User: This site on siroheme synthase mixes charges of both signs with exposed nonpolar side chains. How can a nanobody cover the greasy parts without stranding charges away from water?

Target: MIICIGAGPGDIGYLTQRGAELIRDADVVAGFEAVLNVVRSLIPETARVISMGYRDQVEQLDKVAVDHHAGKKCVVVFMGDIHFSGFQYLERVERACGHPVESLPGISSAQILASRAKVCFDETTFITFHRRGDLEPFKRHLVHVLQDQRNAIVIPCPWDAARSFMPWHIAKYLIEQGIPPSQPTEVWENLTRAEAEWHGTLAECAEREVSDMSIMLIRTMAPMASQIEPAP

Starting nanobody: QLQLQESGPGLVKPSETLSLTCTVSGGSINSEGYLESWIRQPPGKGLEWIGHISHGGTTHYNPSLKNRVTISVDTSKNQFSLKLSSVTAADTAVYYCAREHEEIEDDDSRGQGTLVTVSS

Co-folded model of the target and the binder:
Amino acid sequence: MIICIGAGPGDIGYLTQRGAELIRDADVVAGFEAVLNVVRSLIPETARVISMGYRDQVEQLDKVAVDHHAGKKCVVVFMGDIHFSGFQYLERVERACGHPVESLPGISSAQILASRAKVCFDETTFITFHRRGDLEPFKRHLVHVLQDQRNAIVIPCPWDAARSFMPWHIAKYLIEQGIPPSQPTEVWENLTRAEAEWHGTLAECAEREVSDMSIMLIRTMAPMASQIEPAP
Amino acid sequence: QLQLQESGPGLVKPSETLSLTCTVSGGSINSEGYLESWIRQPPGKGLEWIGHISHGGTTHYNPSLKNRVTISVDTSKNQFSLKLSSVTAADTAVYYCAREHEEIEDDDSRGQGTLVTVSS
Repeated sequence: MIICIGAGPGDIGYLTQRGAELIRDADVVAGFEAVLNVVRSLIPETARVISMGYRDQVEQLDKVAVDHHAGKKCVVVFMGDIHFSGFQYLERVERACGHPVESLPGISSAQILASRAKVCFDETTFITFHRRGDLEPFKRHLVHVLQDQRNAIVIPCPWDAARSFMPWHIAKYLIEQGIPPSQPTEVWENLTRAEAEWHGTLAECAEREVSDMSIMLIRTMAPMASQIEPAP
Repeated sequence: QLQLQESGPGLVKPSETLSLTCTVSGGSINSEGYLESWIRQPPGKGLEWIGHISHGGTTHYNPSLKNRVTISVDTSKNQFSLKLSSVTAADTAVYYCAREHEEIEDDDSRGQGTLVTVSS
């Protein structure tokens, strides 16, 4: 048996009960060190723990696949929920195993942000720049989201200077594309773990460097049209 | 601004141990979610990952280097190091230290590199 489990945003209290049960019953628990630390207290002392890094993850996942094919109960954990920005990781697990692998959902930092900021997902679009490939279509989509008078929850890209797209870069880009510099903007850091929040405008955000562990909320300026008196 | 700087001898004799130090400024090493890593580029070839050490002290090394690698951390000096034993001419390369996010592809800070030549 093998299953991928979202471990939530960092505080173990956001791990699902089913995720916790699967981890406690595992023969093998694998993942990046940060997420292994989140669930460490649940891992049986008898379980094999396989940590990995970005450059050796294929090798380590091959070891998990060997144990899986030998009939062991294998759990692969990752931070948050795999479908918010970890989809390539699920593909790597499936490639190592040679077959589809189930994923159990976790609580994404986007869901935590929505709760903290009291925004509804039916009025909010989620966008991640934390991904491979050409970002330009996603940058244009973000502009359209705001022009369509929706909130945007945005995961920045904390890559090196040539490829990074952090909140201050995003704010500058949006202003250059004609989004009002006064657009209400929030930046939240380290959600559920020593978190910090900042509120301001796009113009102020453009002048503010923040940590790699940030997530951005850009609020619509428009009133709710459905609560305006109907036309005769 | 995280900055990384490699230091150590530029010339190492065959069979000896290559030893390099990376000094980090503008941020702390040994941070959760990040890896201290070493990468090299032999003349005319692509980048080759040497290995890394995690926040918890777990090390992983390139299997092709046949257990010749040791990576260690000295948090008091904000430094980490590479030792590569029993070197040959094949180990001549530009050596880079890096701080990489453990999960995010290509999310790394890298030093300028230092050439190490293995020669009699």

Reply: That depends on which side chains meet. Every structure and binding change here is computed from modelled interfaces, not measured. Numbering runs sequentially along each chain, without an antibody scheme.

User: Binder I104 rests against target H130 and W159. Tell me whether I104E leaves binding better or worse than the starting design.

Reply: Neither; predicted binding looks about equal. Glutamate keeps the W159 contact but loses H130, suggesting that isoleucine is not essential. The starting design remains the current lead.

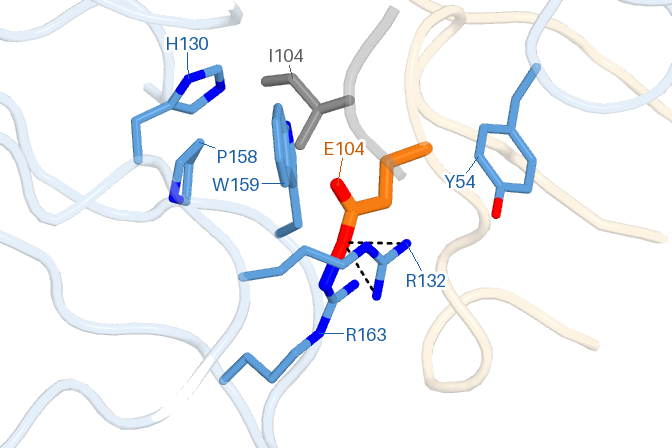
I104E near target H130 and W159, with the old side chain gray, the new one orange and target residues blue. Dashes in these pictures mark polar contacts in a single prediction; the discussion ignores those that don't recur across predictions.

User: Binder H60, in CDR2, hydrogen-bonds to target S51 and touches D56. Does H60Q reduce affinity?

Reply: Yes, predicted affinity falls sharply, and no reliable binding arrangement emerges. Glutamine can form hydrogen bonds, but perhaps fits these partners less well than the ring does.

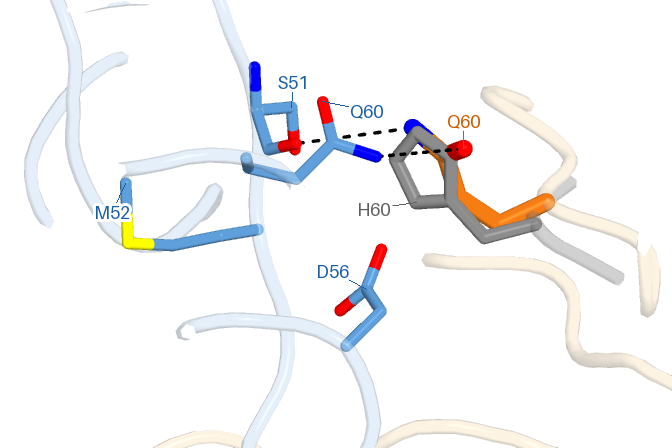
H60Q beside target S51 and D56.

User: Binder S54 only grazes target E33. How's binding affected by S54V?

Reply: Negatively, and by a lot, in the prediction. The binder's placement becomes uncertain. So faint an original contact doesn't explain the loss.

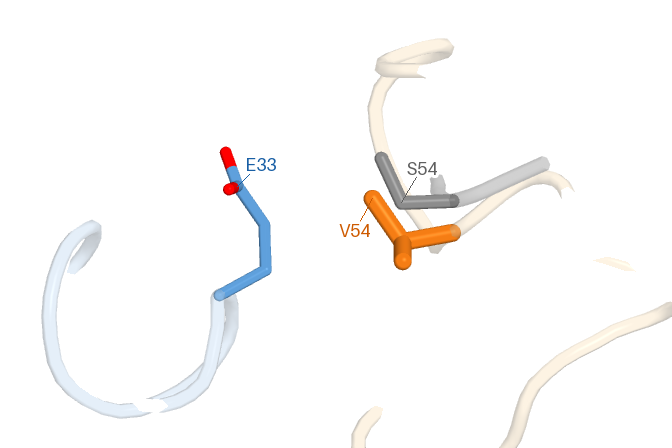
S54V beside target E33.

User: Binder D106, in CDR3, hydrogen-bonds to target Y54 and holds R163 through a salt bridge and a backbone hydrogen bond. What would you expect from D106G?

Reply: Expect roughly unchanged binding. Glycine makes no lasting contact, so aspartate's bonds may only just repay the cost of shedding water. The edit is not kept.

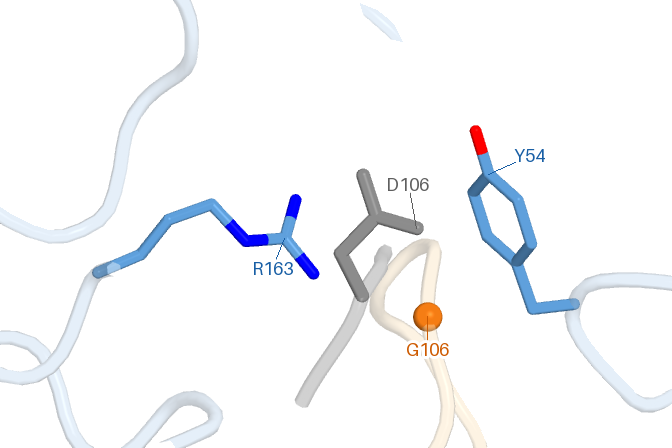
D106G with target Y54 and R163.

User: Binder G33 brushes target A34, G56 brushes E33, and T58 brushes E33 and S51. Binder D107 lies against target W159, near the like charge of D212. Is binding better or worse with G33F+G56T+T58V+D107M?

Reply: Better, as modelled, and this variant becomes the current lead. Binder F33 covers target A34, M79 and M213, T56 hydrogen-bonds to target E33, and V58 stays peripheral. Binder M107 settles against target P158 and W159. Added nonpolar contact and relief of charge repulsion probably help, though no single edit can take the credit.

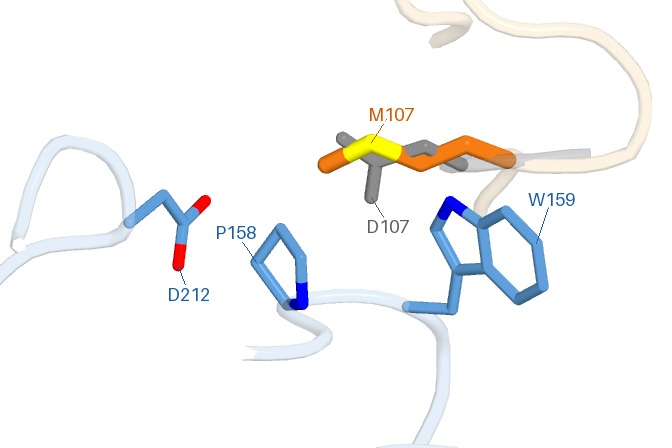
D107M with target P158, W159 and D212.

User: Binder H60 now touches target D56 and hydrogen-bonds to the target's Q60 and S51 backbone. Does H60K reduce affinity?

Reply: No, it raises predicted affinity, and K60 joins the current lead. Lysine keeps the bond to the S51 backbone and adds a salt bridge with D56. Its positive charge plausibly supplies what neutral glutamine cannot.

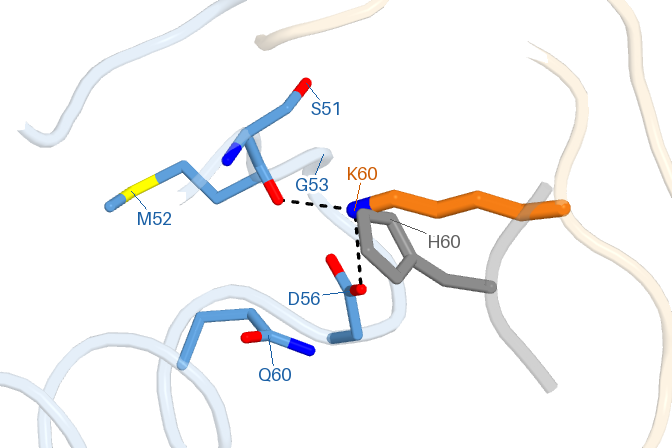
H60K with target S51, D56 and Q60.

User: Binder E32, in CDR1, lies along target R193 and forms a salt bridge with it. How's binding affected by E32D?

Reply: Negatively: the computed loss is large, with no dependable docking. Aspartate keeps the charge but is one carbon shorter, so reach may matter more than charge here.

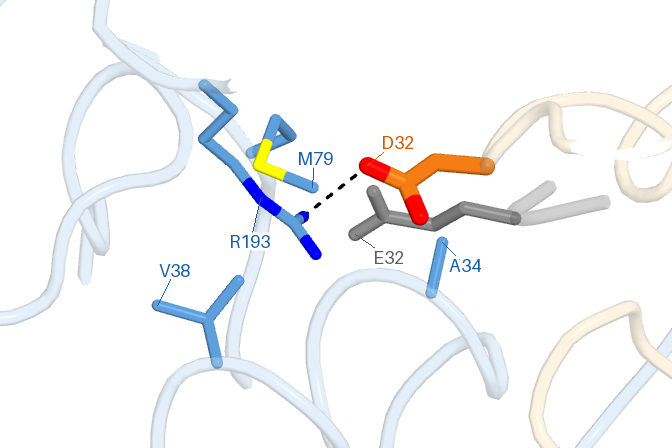
E32D near target A34 and R193.

User: Binder E102 contacts target F32 and E33, hydrogen-bonds to the backbone of E33 and A34, and pairs backbone to backbone with Y54. What would you expect from E102Q?

Reply: Expect much weaker binding, likely. The complex no longer settles into a credible arrangement. A carboxylate accepts backbone hydrogen bonds on both oxygens, and replacing one with an amide donor probably spoils that fit.

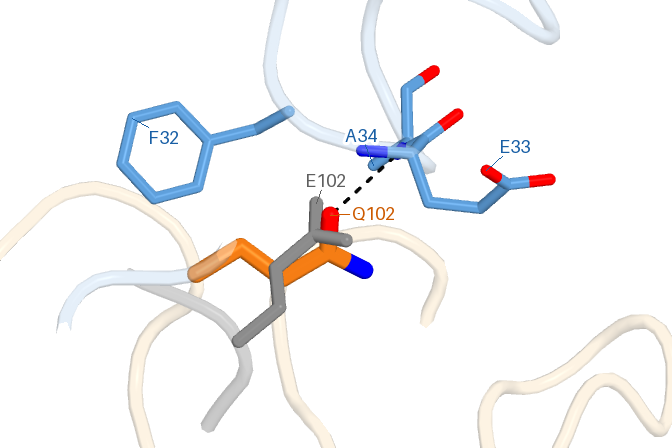
E102Q with target F32, E33 and A34.

User: Binder E32 pairs with target R193, and E102 grips the backbone at target E33 and A34. Binder H101 skims target Y54, while M107 meets target P158, W159 and D212. Tell me whether E32R+H101D+E102Q+M107I binds better or worse than the current lead.

Reply: Far worse, by prediction, with no trustworthy contacts to inspect. E102Q is damaging alone and could account for this. Arginine facing target R193 might add repulsion, but the effects can't be separated.

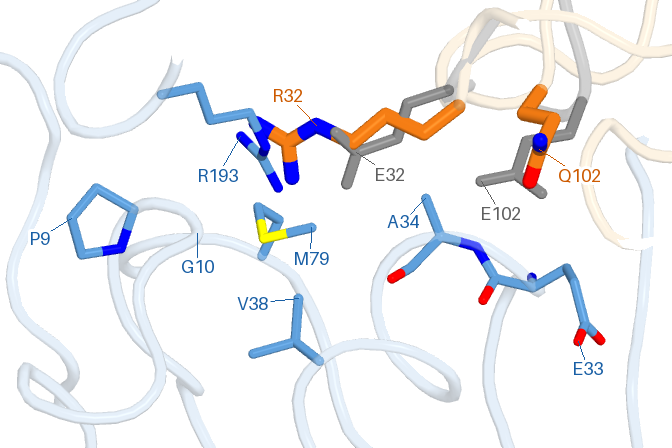
E102Q and E32R laid onto the earlier design's pose, near target E33, A34 and R193.

User: Binder S54 and H55 both touch target E33, with H55 also on A34. Binder H101 skims target Y54, and I104 meets target H130 and W159. Does S54V+H55Y+H101Y+I104S reduce affinity?

Reply: Yes, modelled affinity drops steeply, although new contacts form. Binder Y55 hydrogen-bonds to target N37, Y101 reaches target H130, and S104 bonds to target R132. Binder V54 still touches target E33, but T56 loses its hydrogen bond there, and binder F33 leaves target A34. Those losses may outweigh the gains, and S54V is suspect given its effect alone.

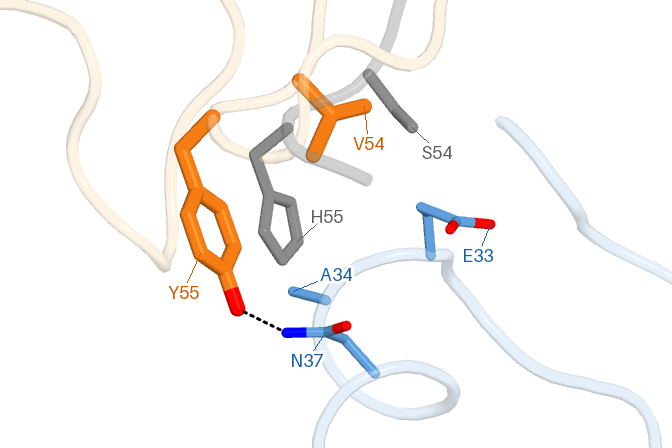
H55Y and S54V with target E33, A34 and N37.

User: Binder E100 forms a salt bridge with target R55, and both touches and hydrogen-bonds to Y54. How's binding affected by E100Y?

Reply: Negatively, with a large predicted loss and no well-defined complex. Tyrosine removes the charge and adds bulk, and either could be responsible.

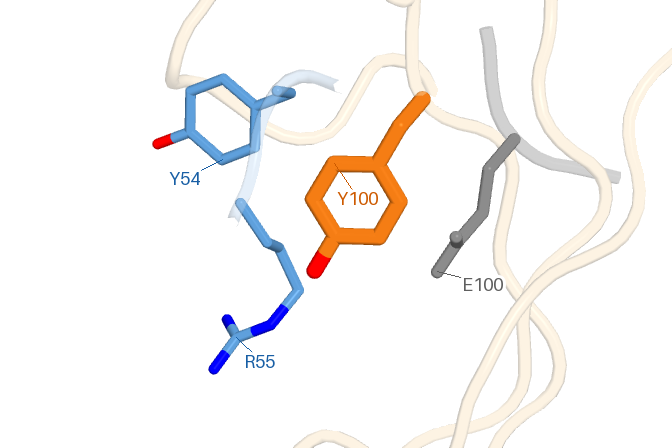
E100Y beside target Y54 and R55.

User: What would you expect from E100Q, at that same contact with target Y54 and R55?

Reply: Expect much weaker binding, again without a reliable placement. Glutamine is nearly glutamate's size, so the two variants together point to the lost charge opposite R55.

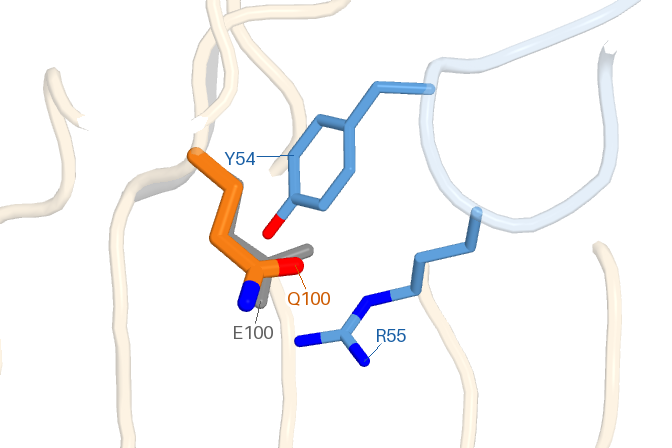
E100Q laid onto the earlier design's pose, beside target Y54 and R55.

User: Binder F33 covers target A34, M79, R193 and M213, V58 touches target E33, and E102 holds the nearby backbone. Binder D106 now bridges to target R132 and R163 and bonds to the D160 backbone. Is F33L+V58I+E102Y+D106S better or worse?

Reply: Predicted binding is far worse, and the new contacts are uncertain. Losing the E102 carboxylate is a likely cause, judging by E102Q, though the other edits may contribute. The current lead is still the variant that introduces K60.

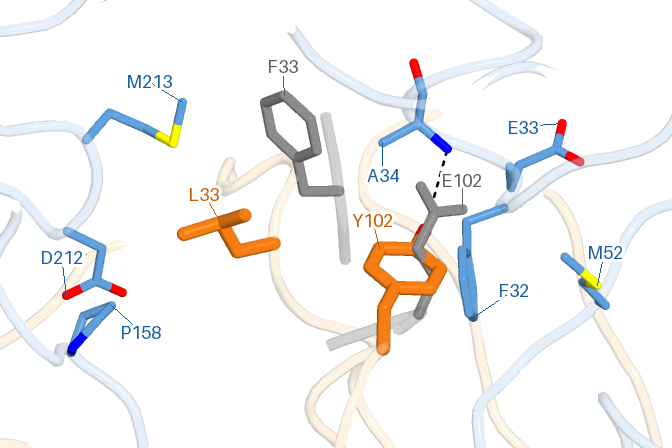
E102Y and F33L near target F32, E33, A34 and M213.

User: Binder E32 still leans on target R193 and pairs with its charge. Does E32M reduce affinity?

Reply: No, it raises predicted affinity, and the edit is kept. Methionine gives up the salt bridge but lies against both A34 and R193 of the target, while binder Y34 gains contact with target M213. A long side chain that packs well seems to matter more than negative charge, which also fits the loss with shorter aspartate.

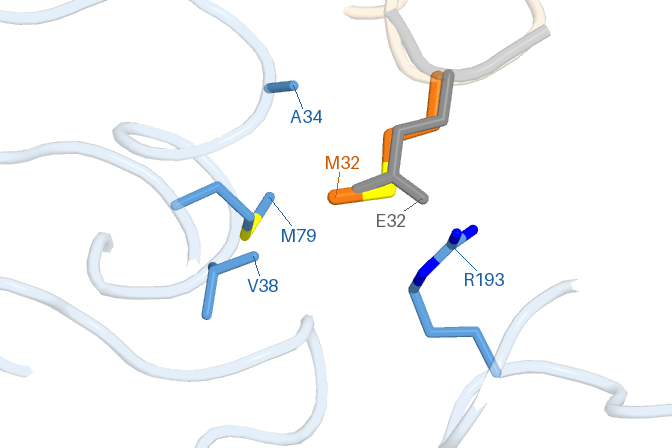
E32M with target A34, V38, M79 and R193.

User: Which design is best overall?

Reply: The one carrying E32M+G33F+G56T+T58V+H60K+D107M. It is predicted to bind far better than the start, with moderate confidence in its interface.

Final nanobody: QLQLQESGPGLVKPSETLSLTCTVSGGSINSMFYLESWIRQPPGKGLEWIGHISHTGVTKYNPSLKNRVTISVDTSKNQFSLKLSSVTAADTAVYYCAREHEEIEDMDSRGQGTLVTVSS

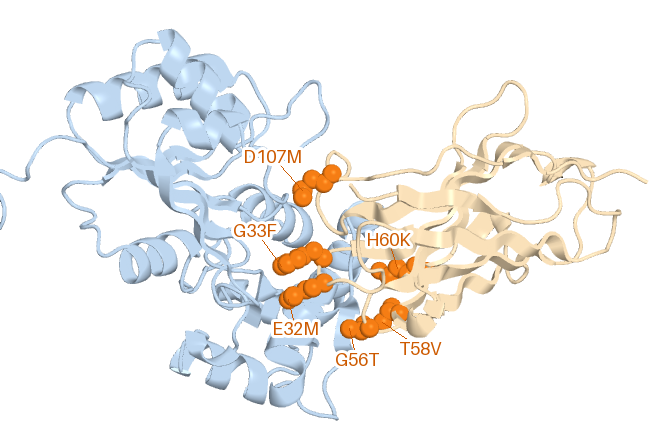
The final complex, with the target pale blue, the binder pale orange and side chains that differ from the start as orange spheres.

User: What does this target want from a binder?

Reply: The predictions favor a few well-placed charges: binder E100 opposite target R55, binder E102 on the backbone of target E33 and A34, and binder K60 opposite target D56.

Around those, they favor nonpolar coverage. Binder M32 and F33 together cover target A34, M79, R193 and M213, and binder M107 sits on target P158 and W159. Binder T56 adds a hydrogen bond to target E33, though F33, T56, V58 and M107 are supported only as a group.

Binder positions 104 and 106 look more forgiving, at least in the starting design. The predictions argue against neutralizing binder E100 or E102, shortening residue 32 to aspartate, or placing glutamine at 60 or valine at 54.